The target was a flavodoxin from Coriobacteriia, a member of a family of small flavin-binding electron carriers. The site lay mostly on its loops, where a run of acidic side chains and accessible backbone sat near two tryptophans.

Target sequence: MSKVAIVYWSGTGNTEAMADLFEEGVTNAGGEASLIQCSNFSSSDVSDYDAFAFGCPAMGDEELEDTEFEPMYDEVEPALDGKKVVLFGSYDWNNGEWMEYWEQRAEEAGVNVVGTVIAKDYPDDEAAEQCKQAAASLV

Starting nanobody (VHH): QLQLVESGGGLVQAGGSLRLSCTASGSTFKMGWFRQGPGKEREFVAYIIVSTGKTYYADSVKGRFTISRDNAKNTLYLQMNSLKSEDTAVYYCAARTSKYTSEDVWGKGTRVTVSS

This is the structural model for those sequences.
Amino acid sequence: MSKVAIVYWSGTGNTEAMADLFEEGVTNAGGEASLIQCSNFSSSDVSDYDAFAFGCPAMGDEELEDTEFEPMYDEVEPALDGKKVVLFGSYDWNNGEWMEYWEQRAEEAGVNVVGTVIAKDYPDDEAAEQCKQAAASLV
Amino acid sequence: QLQLVESGGGLVQAGGSLRLSCTASGSTFKMGWFRQGPGKEREFVAYIIVSTGKTYYADSVKGRFTISRDNAKNTLYLQMNSLKSEDTAVYYCAARTSKYTSEDVWGKGTRVTVSS
């Protein structure tokens, strides 16, 4: 059974709703999902899982959330070399540019980004299906 | 409480130009423009980060619209060139006072009508 860590930060709950959909998608695909807030995840946890979904909404100037998520992610990203990863999050003020920048930095670090999912505000039915399909790809 | 006042909307022929203004009553972290066309949801147009001057644009307006800000007047601008009928909308100024808040402040909007 594939063990998938779903590691996220959410401010208004939109990204948390996406994380819940990822958990459902992993479980429906026959995997074992762990839903983890980013403050409870570190590089030492990476070896416990087969694949990962990381969730962070677009913040301020198209950067990752800088008080909790980015410190965790900066530590963890080097340990993800060769690992299957999906990136996800919600946005409101742009076209999803933070996800393009995030995907680029992850690929430069050797992370195997197998998908990205973005949702404008709260995930609608289409975004919800994309979350579940991307989650299944991690199993 | 922060207040935003838009101006500069009007009727313009396709291919024409118009400049919108938005004056803020206080400090902001980022300011931007959104628009809502007939029967559509409000959509992002452009925004600027006050401290750095970095700008971001919706794909549908890149190369035609320019967002800028006069720091001394605390005023945001949207220069709209090569206007198309699909740019017809009520344009709203928006601001966020901090990168750590999800709460946006909105103006009342200014109407732009692009005639063929």

All structures and binding effects described here were predicted by a model, and none was measured. Residues are numbered sequentially along each chain, without an antibody numbering scheme.

At the start, the nanobody surrounded target W93 with K30, F34, F44, Y47, A94 and D104. Its F29, K30, Y47, I49 and Y56 met the target loop from G60 to E62, while R96 and K99 formed salt bridges with target D92 and D66, respectively. Each mutant was built on and compared with the baseline, meaning the best design up to that point.

The first mutant, Y56F with A94F, was expected to be a much weaker binder. It could not be placed reliably on the target, so any explanation rests on the old contacts. Binder Y56 had hydrogen-bonded to the backbone of target D61, and phenylalanine lacks the hydroxyl for that. A ring in place of A94 may also have crowded target W93.

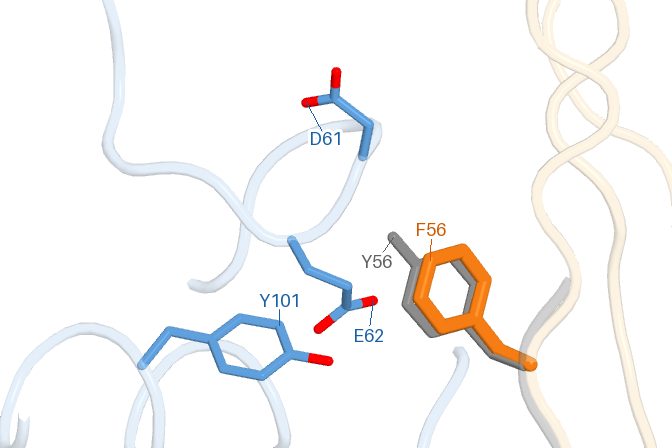
Y56F is overlaid on the earlier pose near target D61, E62 and Y101, with the old side chain gray, the new one orange and target residues blue. Throughout, dashed lines are the polar contacts of just the one model drawn; the text follows the consensus of the predictions, so the two can differ.

Combining R96H and K99Y gave a weaker predicted binder, with no dependable pose. Both original side chains had paired with target aspartates, D92 and D66. Tyrosine is neutral and histidine mostly so, which made the loss of charge pairing a plausible cause.

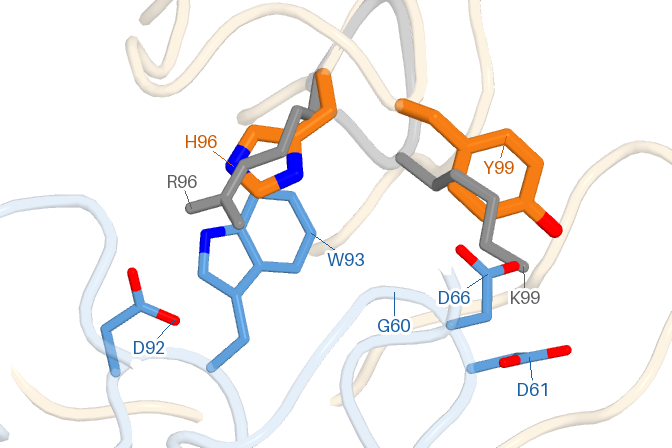
R96H and K99Y are superimposed on the earlier pose, with target G60, D61, D66, D92 and W93.

With F29Y and S102Y, expected binding was about the same, and the starting design remained the baseline. Binder Y29 rested against target G60 as the phenylalanine had. Y102 lay against target G11 and T12, where serine had only grazed T12, but the extra contact brought no evident benefit.

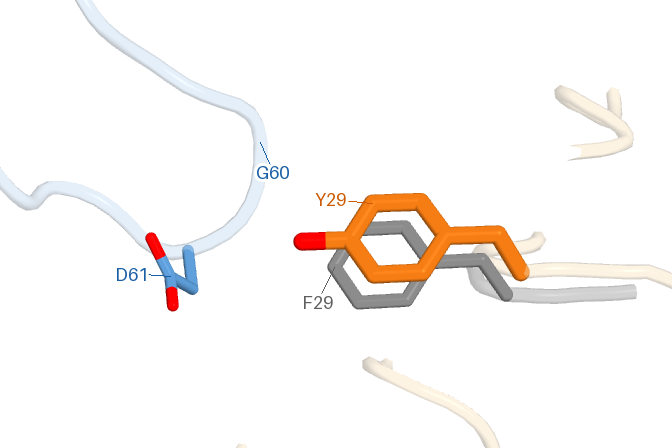
F29Y is shown beside target G60 and D61.

The triple mutant K30A, T97V and S102E was expected to bind more weakly, and its placement was uncertain. Binder K30 had lain against target W93 and hydrogen-bonded to the G60 backbone, whereas T97 and S102 had contributed little contact. Truncating the lysine was a likely cost, although adding a glutamate near an acidic protein could also have mattered.

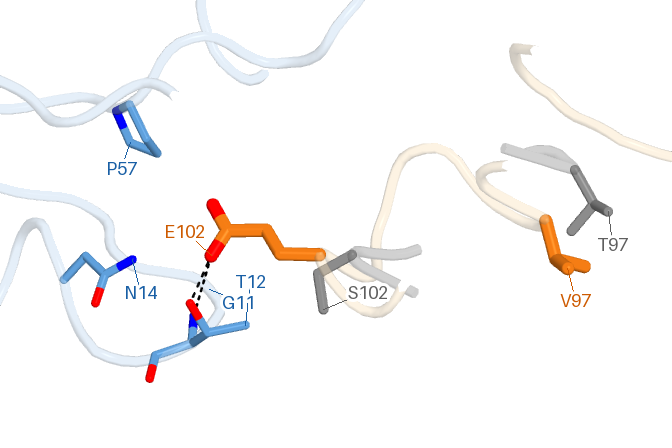
S102E and T97V appear with target G11, T12, N14 and P57.

G32T together with Y56N produced a much weaker binder in the prediction, and no trustworthy pose emerged. Binder G32 had been just within reach of target W93, perhaps with little room for a branched side chain. Asparagine at 56 was probably too short to reproduce the tyrosine's bond to the target D61 backbone and its packing against E62.

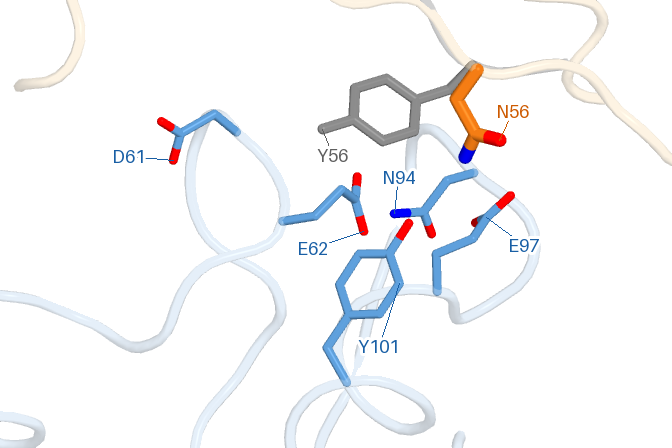
Y56N is laid onto the earlier pose among target D61, E62, N94, E97 and Y101.

For K30M with D104I, the expectation was a weaker binder. Both new side chains still touched target W93, but the hydrogen bonds from K30 to the target G60 backbone and from D104 to target W93 were gone. The nanobody moved, gaining a salt bridge from its K54 to target E63 while F29 lost its packing and Y47 its hydrogen bond at target G60. A looser hold on that glycine may explain the result, though the two changes could not be separated.

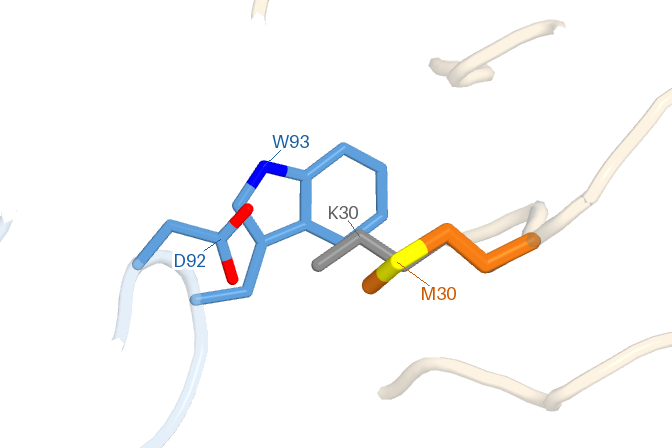
K30M is shown near target D92 and W93, with the old binder laid onto the new pose.

The mutant carrying I49G and K54H was expected to be a stronger binder, and it became the baseline. Glycine gave up most of the isoleucine's contact with target D61, while H54 hydrogen-bonded to that aspartate, where the lysine had had no consistent partner. Binder Y47 traded its bond to the target G60 backbone for one to the E62 backbone and settled against D61 and E62. Replacing a greasy neighbor of a carboxylate with a polar partner plausibly suited this loop.

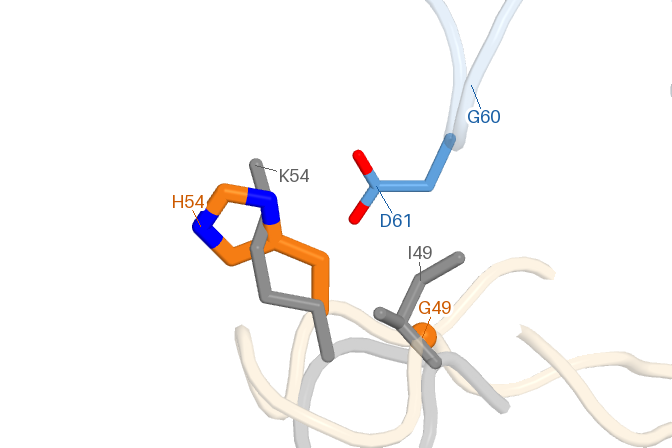
I49G and K54H are drawn with target G60 and D61.

F29Y, this time paired with T52K, gave a stronger predicted binder, and both changes were carried forward. In a shifted pose, binder Y29 touched target M59 as well as G60 and hydrogen-bonded to the G60 backbone. T52 had bonded to target D61; K52 did so through its backbone and added a salt bridge to target E63. Binder K30 exchanged its bond to target G60 for a salt bridge with D92, K99 came against target W9 and M59, and Y47 lost some of its recent contacts. Since F29Y had brought no gain in its earlier pairing, the lysine seemed the likelier contributor, but neither was tested alone.

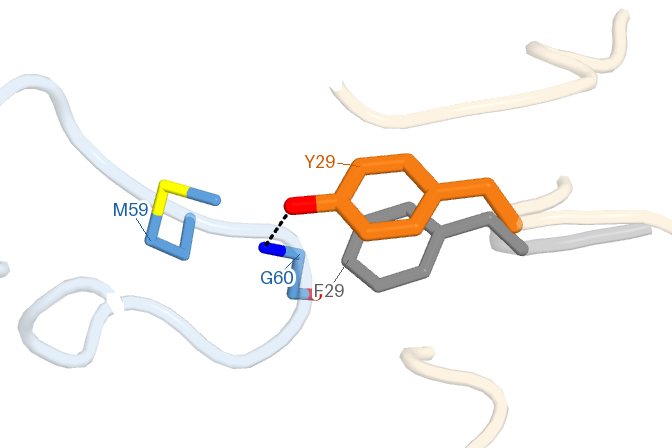
F29Y appears beside target M59 and G60, with the old binder superimposed on the new pose.

Making K52R and K99F together was expected to yield a much weaker binder. Arginine preserved the contacts at binder position 52, which directed suspicion to 99. There the lysine had by now been doing two jobs, lying against target W9 and M59 while forming a salt bridge with E65 and a hydrogen bond with T67. Phenylalanine retained only the contact with target M59.

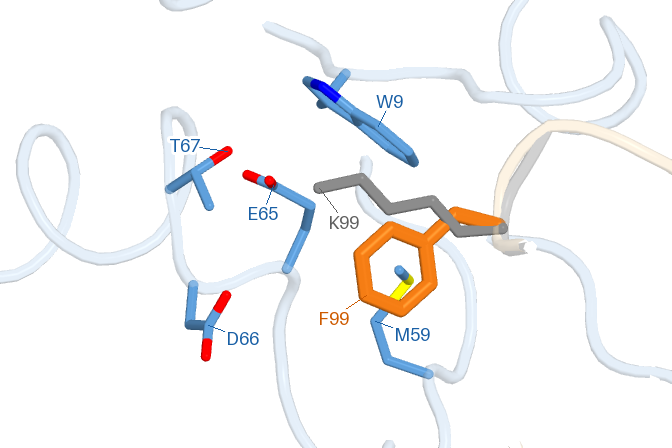
K99F is shown among target W9, M59, E65, D66 and T67.

R96I with Y100H came out as a weaker predicted binder. Isoleucine reached target W93 but gave up the arginine's salt bridge to D92. Histidine at 100 still touched target W9, though it no longer met G11 as the tyrosine had. The new hydrophobic contact apparently did not repay those losses.

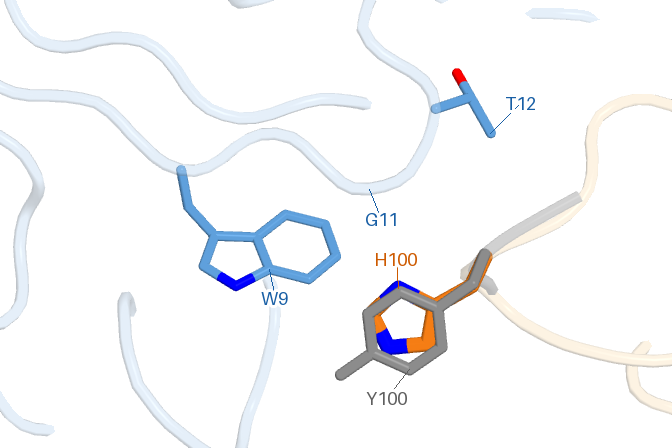
Y100H is drawn near target W9, G11 and T12.

When K30W and K99V were combined, the model expected a much weaker binder and found no convincing placement. These changes removed the lysines that paired with target D92 and E65. Losing both charges was a reasonable explanation, and a bulky indole at 30 may also have fitted poorly beside target W93.

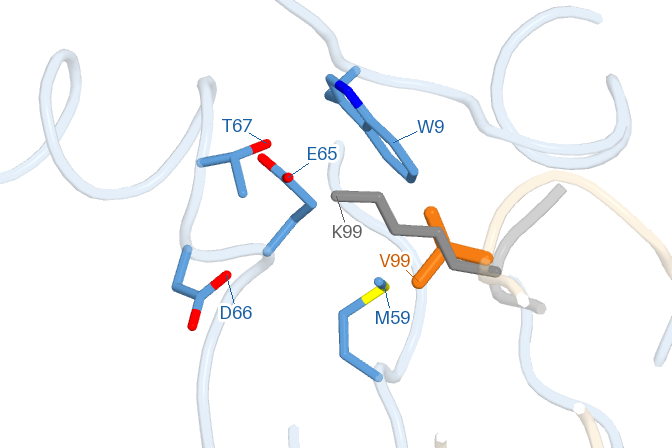
K99V appears with target W9, M59, E65, D66 and T67.

The S51R and A94F mutant was predicted to bind much more weakly. Serine had scarcely reached target D61, and R51 looked useful, bonding to it through the backbone and forming a salt bridge with target D66. F94 touched target W93 as alanine had, and R96 joined it, but binder F34 lost that tryptophan and F44 lost target N94. Both mutants containing A94F had fared very poorly, suggesting that the large ring disrupted the pocket around target W93.

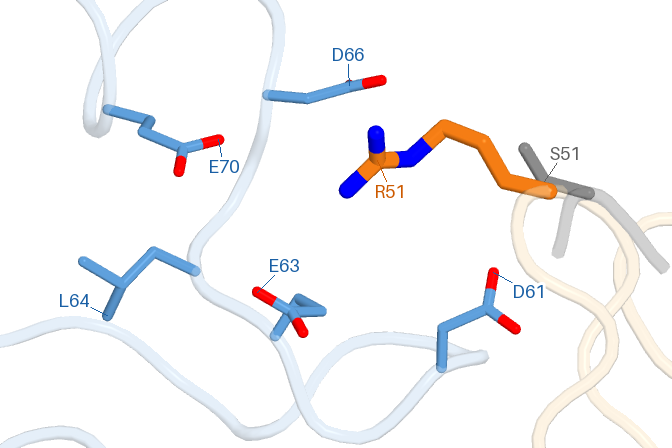
S51R is shown with target D61, E63, L64, D66 and E70.

The reversion K52T, accompanied by S102E, was expected to make a weaker binder. Threonine kept a hydrogen bond to target D61 but lost the salt bridge to E63. E102 went beyond the serine's contact with target T12, bonding to the G11 and T12 backbone and touching P57 and M59. The nanobody shifted, however, and despite other new hydrogen bonds, its Y29 and Y56 lost their bonds to the target backbone and K30 parted from target D92. Lost charge pairing may have outweighed the local gains.

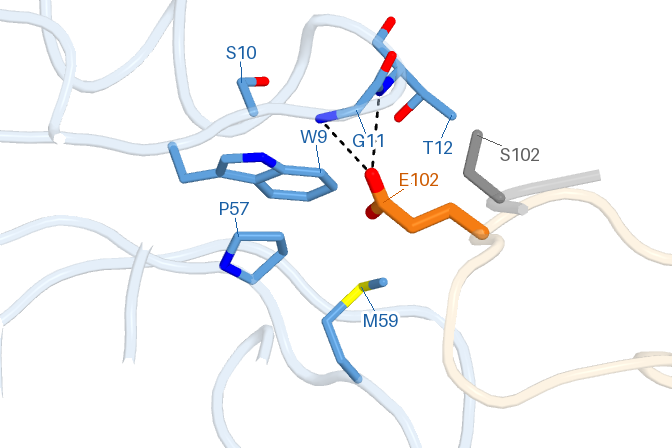
S102E is drawn near target W9, G11, T12, P57 and M59, with the old binder laid onto the new pose.

M31V and K52R left predicted binding essentially unchanged, and neither was kept. Binder residue 31 only brushed target W93 in either form, and R52 maintained the backbone bond to target D61 and the salt bridge to E63. Either positive side chain therefore seemed acceptable at 52, strengthening the case that K99F had caused the earlier large drop.

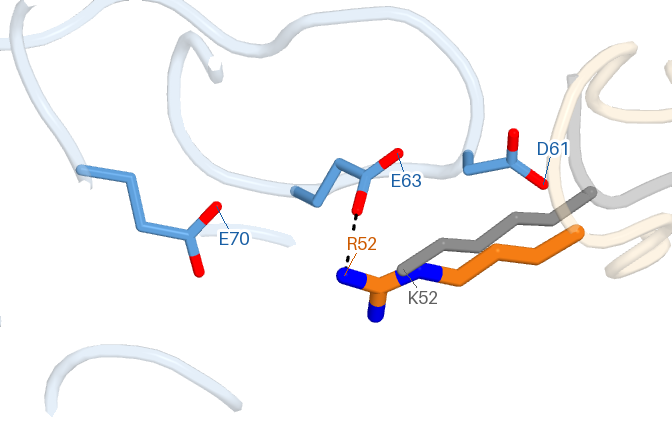
K52R appears beside target D61, E63 and E70.

Together, G32W, K52D and G53Y gave what was expected to be a much weaker binder. There was no reliable pose to inspect, and each change offered a possible cause. Aspartate put a negative charge where lysine had paired with target E63. The two aromatic residues replaced glycines, one close to target W93 and the other bonded through its backbone to target D61.

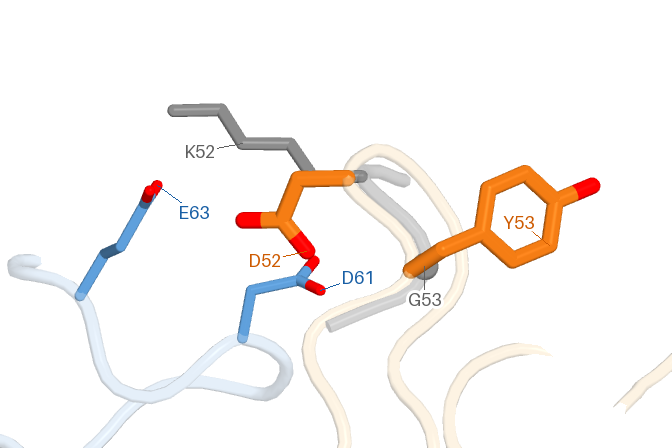
K52D and G53Y are overlaid on the earlier pose near target D61 and E63.

A mutant with Y56I, R96Q and K99V was modelled as a weaker binder. I56 still packed against the target but lacked the tyrosine's bond to the D61 backbone. Q96 touched target W93 and reduced the D92 salt bridge to a hydrogen bond, while V99 kept target W9 and M59 but lost E65 and T67. Elsewhere, binder H54 gained a bond to target E63 and Y100 left target W9. With much of the packing preserved, the missing polar interactions were the likelier cost.

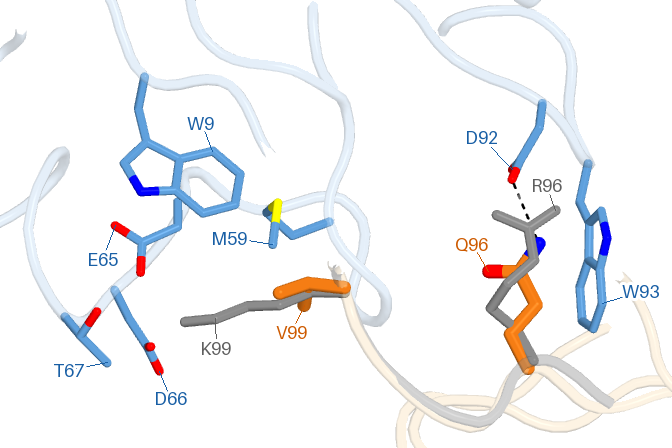
K99V and R96Q are shown with target W9, M59, E65, D66, T67, D92 and W93.

The combination of S51K, S102V and D104I was expected to be a stronger binder and became the baseline. K51 turned the serine's glancing contact with target D61 into a backbone hydrogen bond and added a salt bridge to target D66. Arginine had done likewise, with any benefit perhaps masked by A94F. V102 stayed against target T12, I104 kept the packing on target W93 without the aspartate's hydrogen bond, and K30 gained contact with target G60. Adding a positive charge and removing a negative one probably suited the acidic surface. The result also suggested that K30M had been the liability in its earlier pairing with D104I.

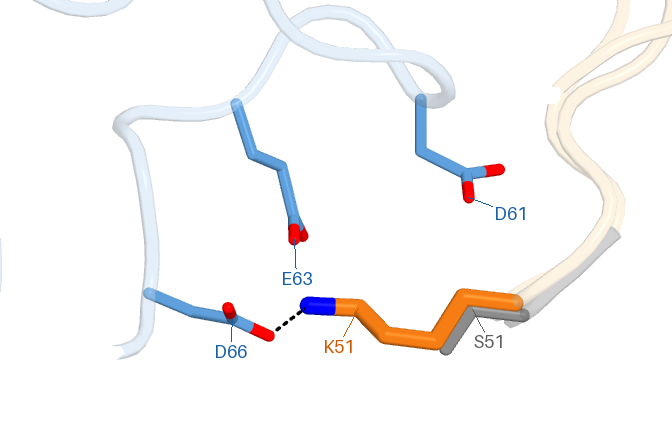
S51K is drawn beside target D61, E63 and D66.

That mutant was the best design overall, carrying F29Y, I49G, S51K, T52K, K54H, S102V and D104I. It was expected to be a much stronger binder than the starting nanobody, and its interface was modelled with confidence.

Final sequence: QLQLVESGGGLVQAGGSLRLSCTASGSTYKMGWFRQGPGKEREFVAYIGVKKGHTYYADSVKGRFTISRDNAKNTLYLQMNSLKSEDTAVYYCAARTSKYTVEIVWGKGTRVTVSS

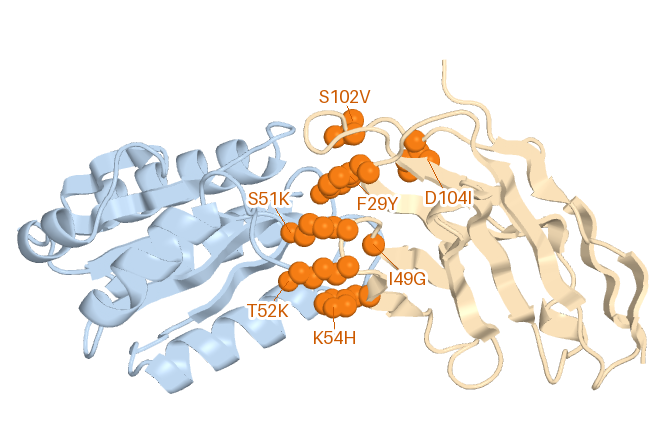
The whole final complex is shown with the target pale blue, the binder pale orange and the side chains that differ from the start as orange spheres.

The predictions favored a binder that met this target's carboxylates with long, positive side chains: K30 and R96 at target D92, K51 at target D66, lysine or arginine at 52 facing target E63, and K99 at target E65. Lysine suited position 99 especially well, apparently because it could also lie against target W9 and M59. Along the target loop from G60 to E62, they favored hydrogen-bonding partners, namely binder Y29, Y47, H54 and Y56 and the backbone from 51 to 54, with glycine at 49 and 53. Target W93 was best accommodated by a pocket of binder F34, F44, Y47 and I104 and the stem of K30, with positions 32 and 94 left small.

The changes to avoid, on this evidence, were added bulk at binder positions 32 and 94, neutral replacements at 30, 96 and 99, loss of the tyrosine at 56, and acidic residues at 52 or 102. Because every mutant carried more than one change, these preferences remain inferences from predicted binding.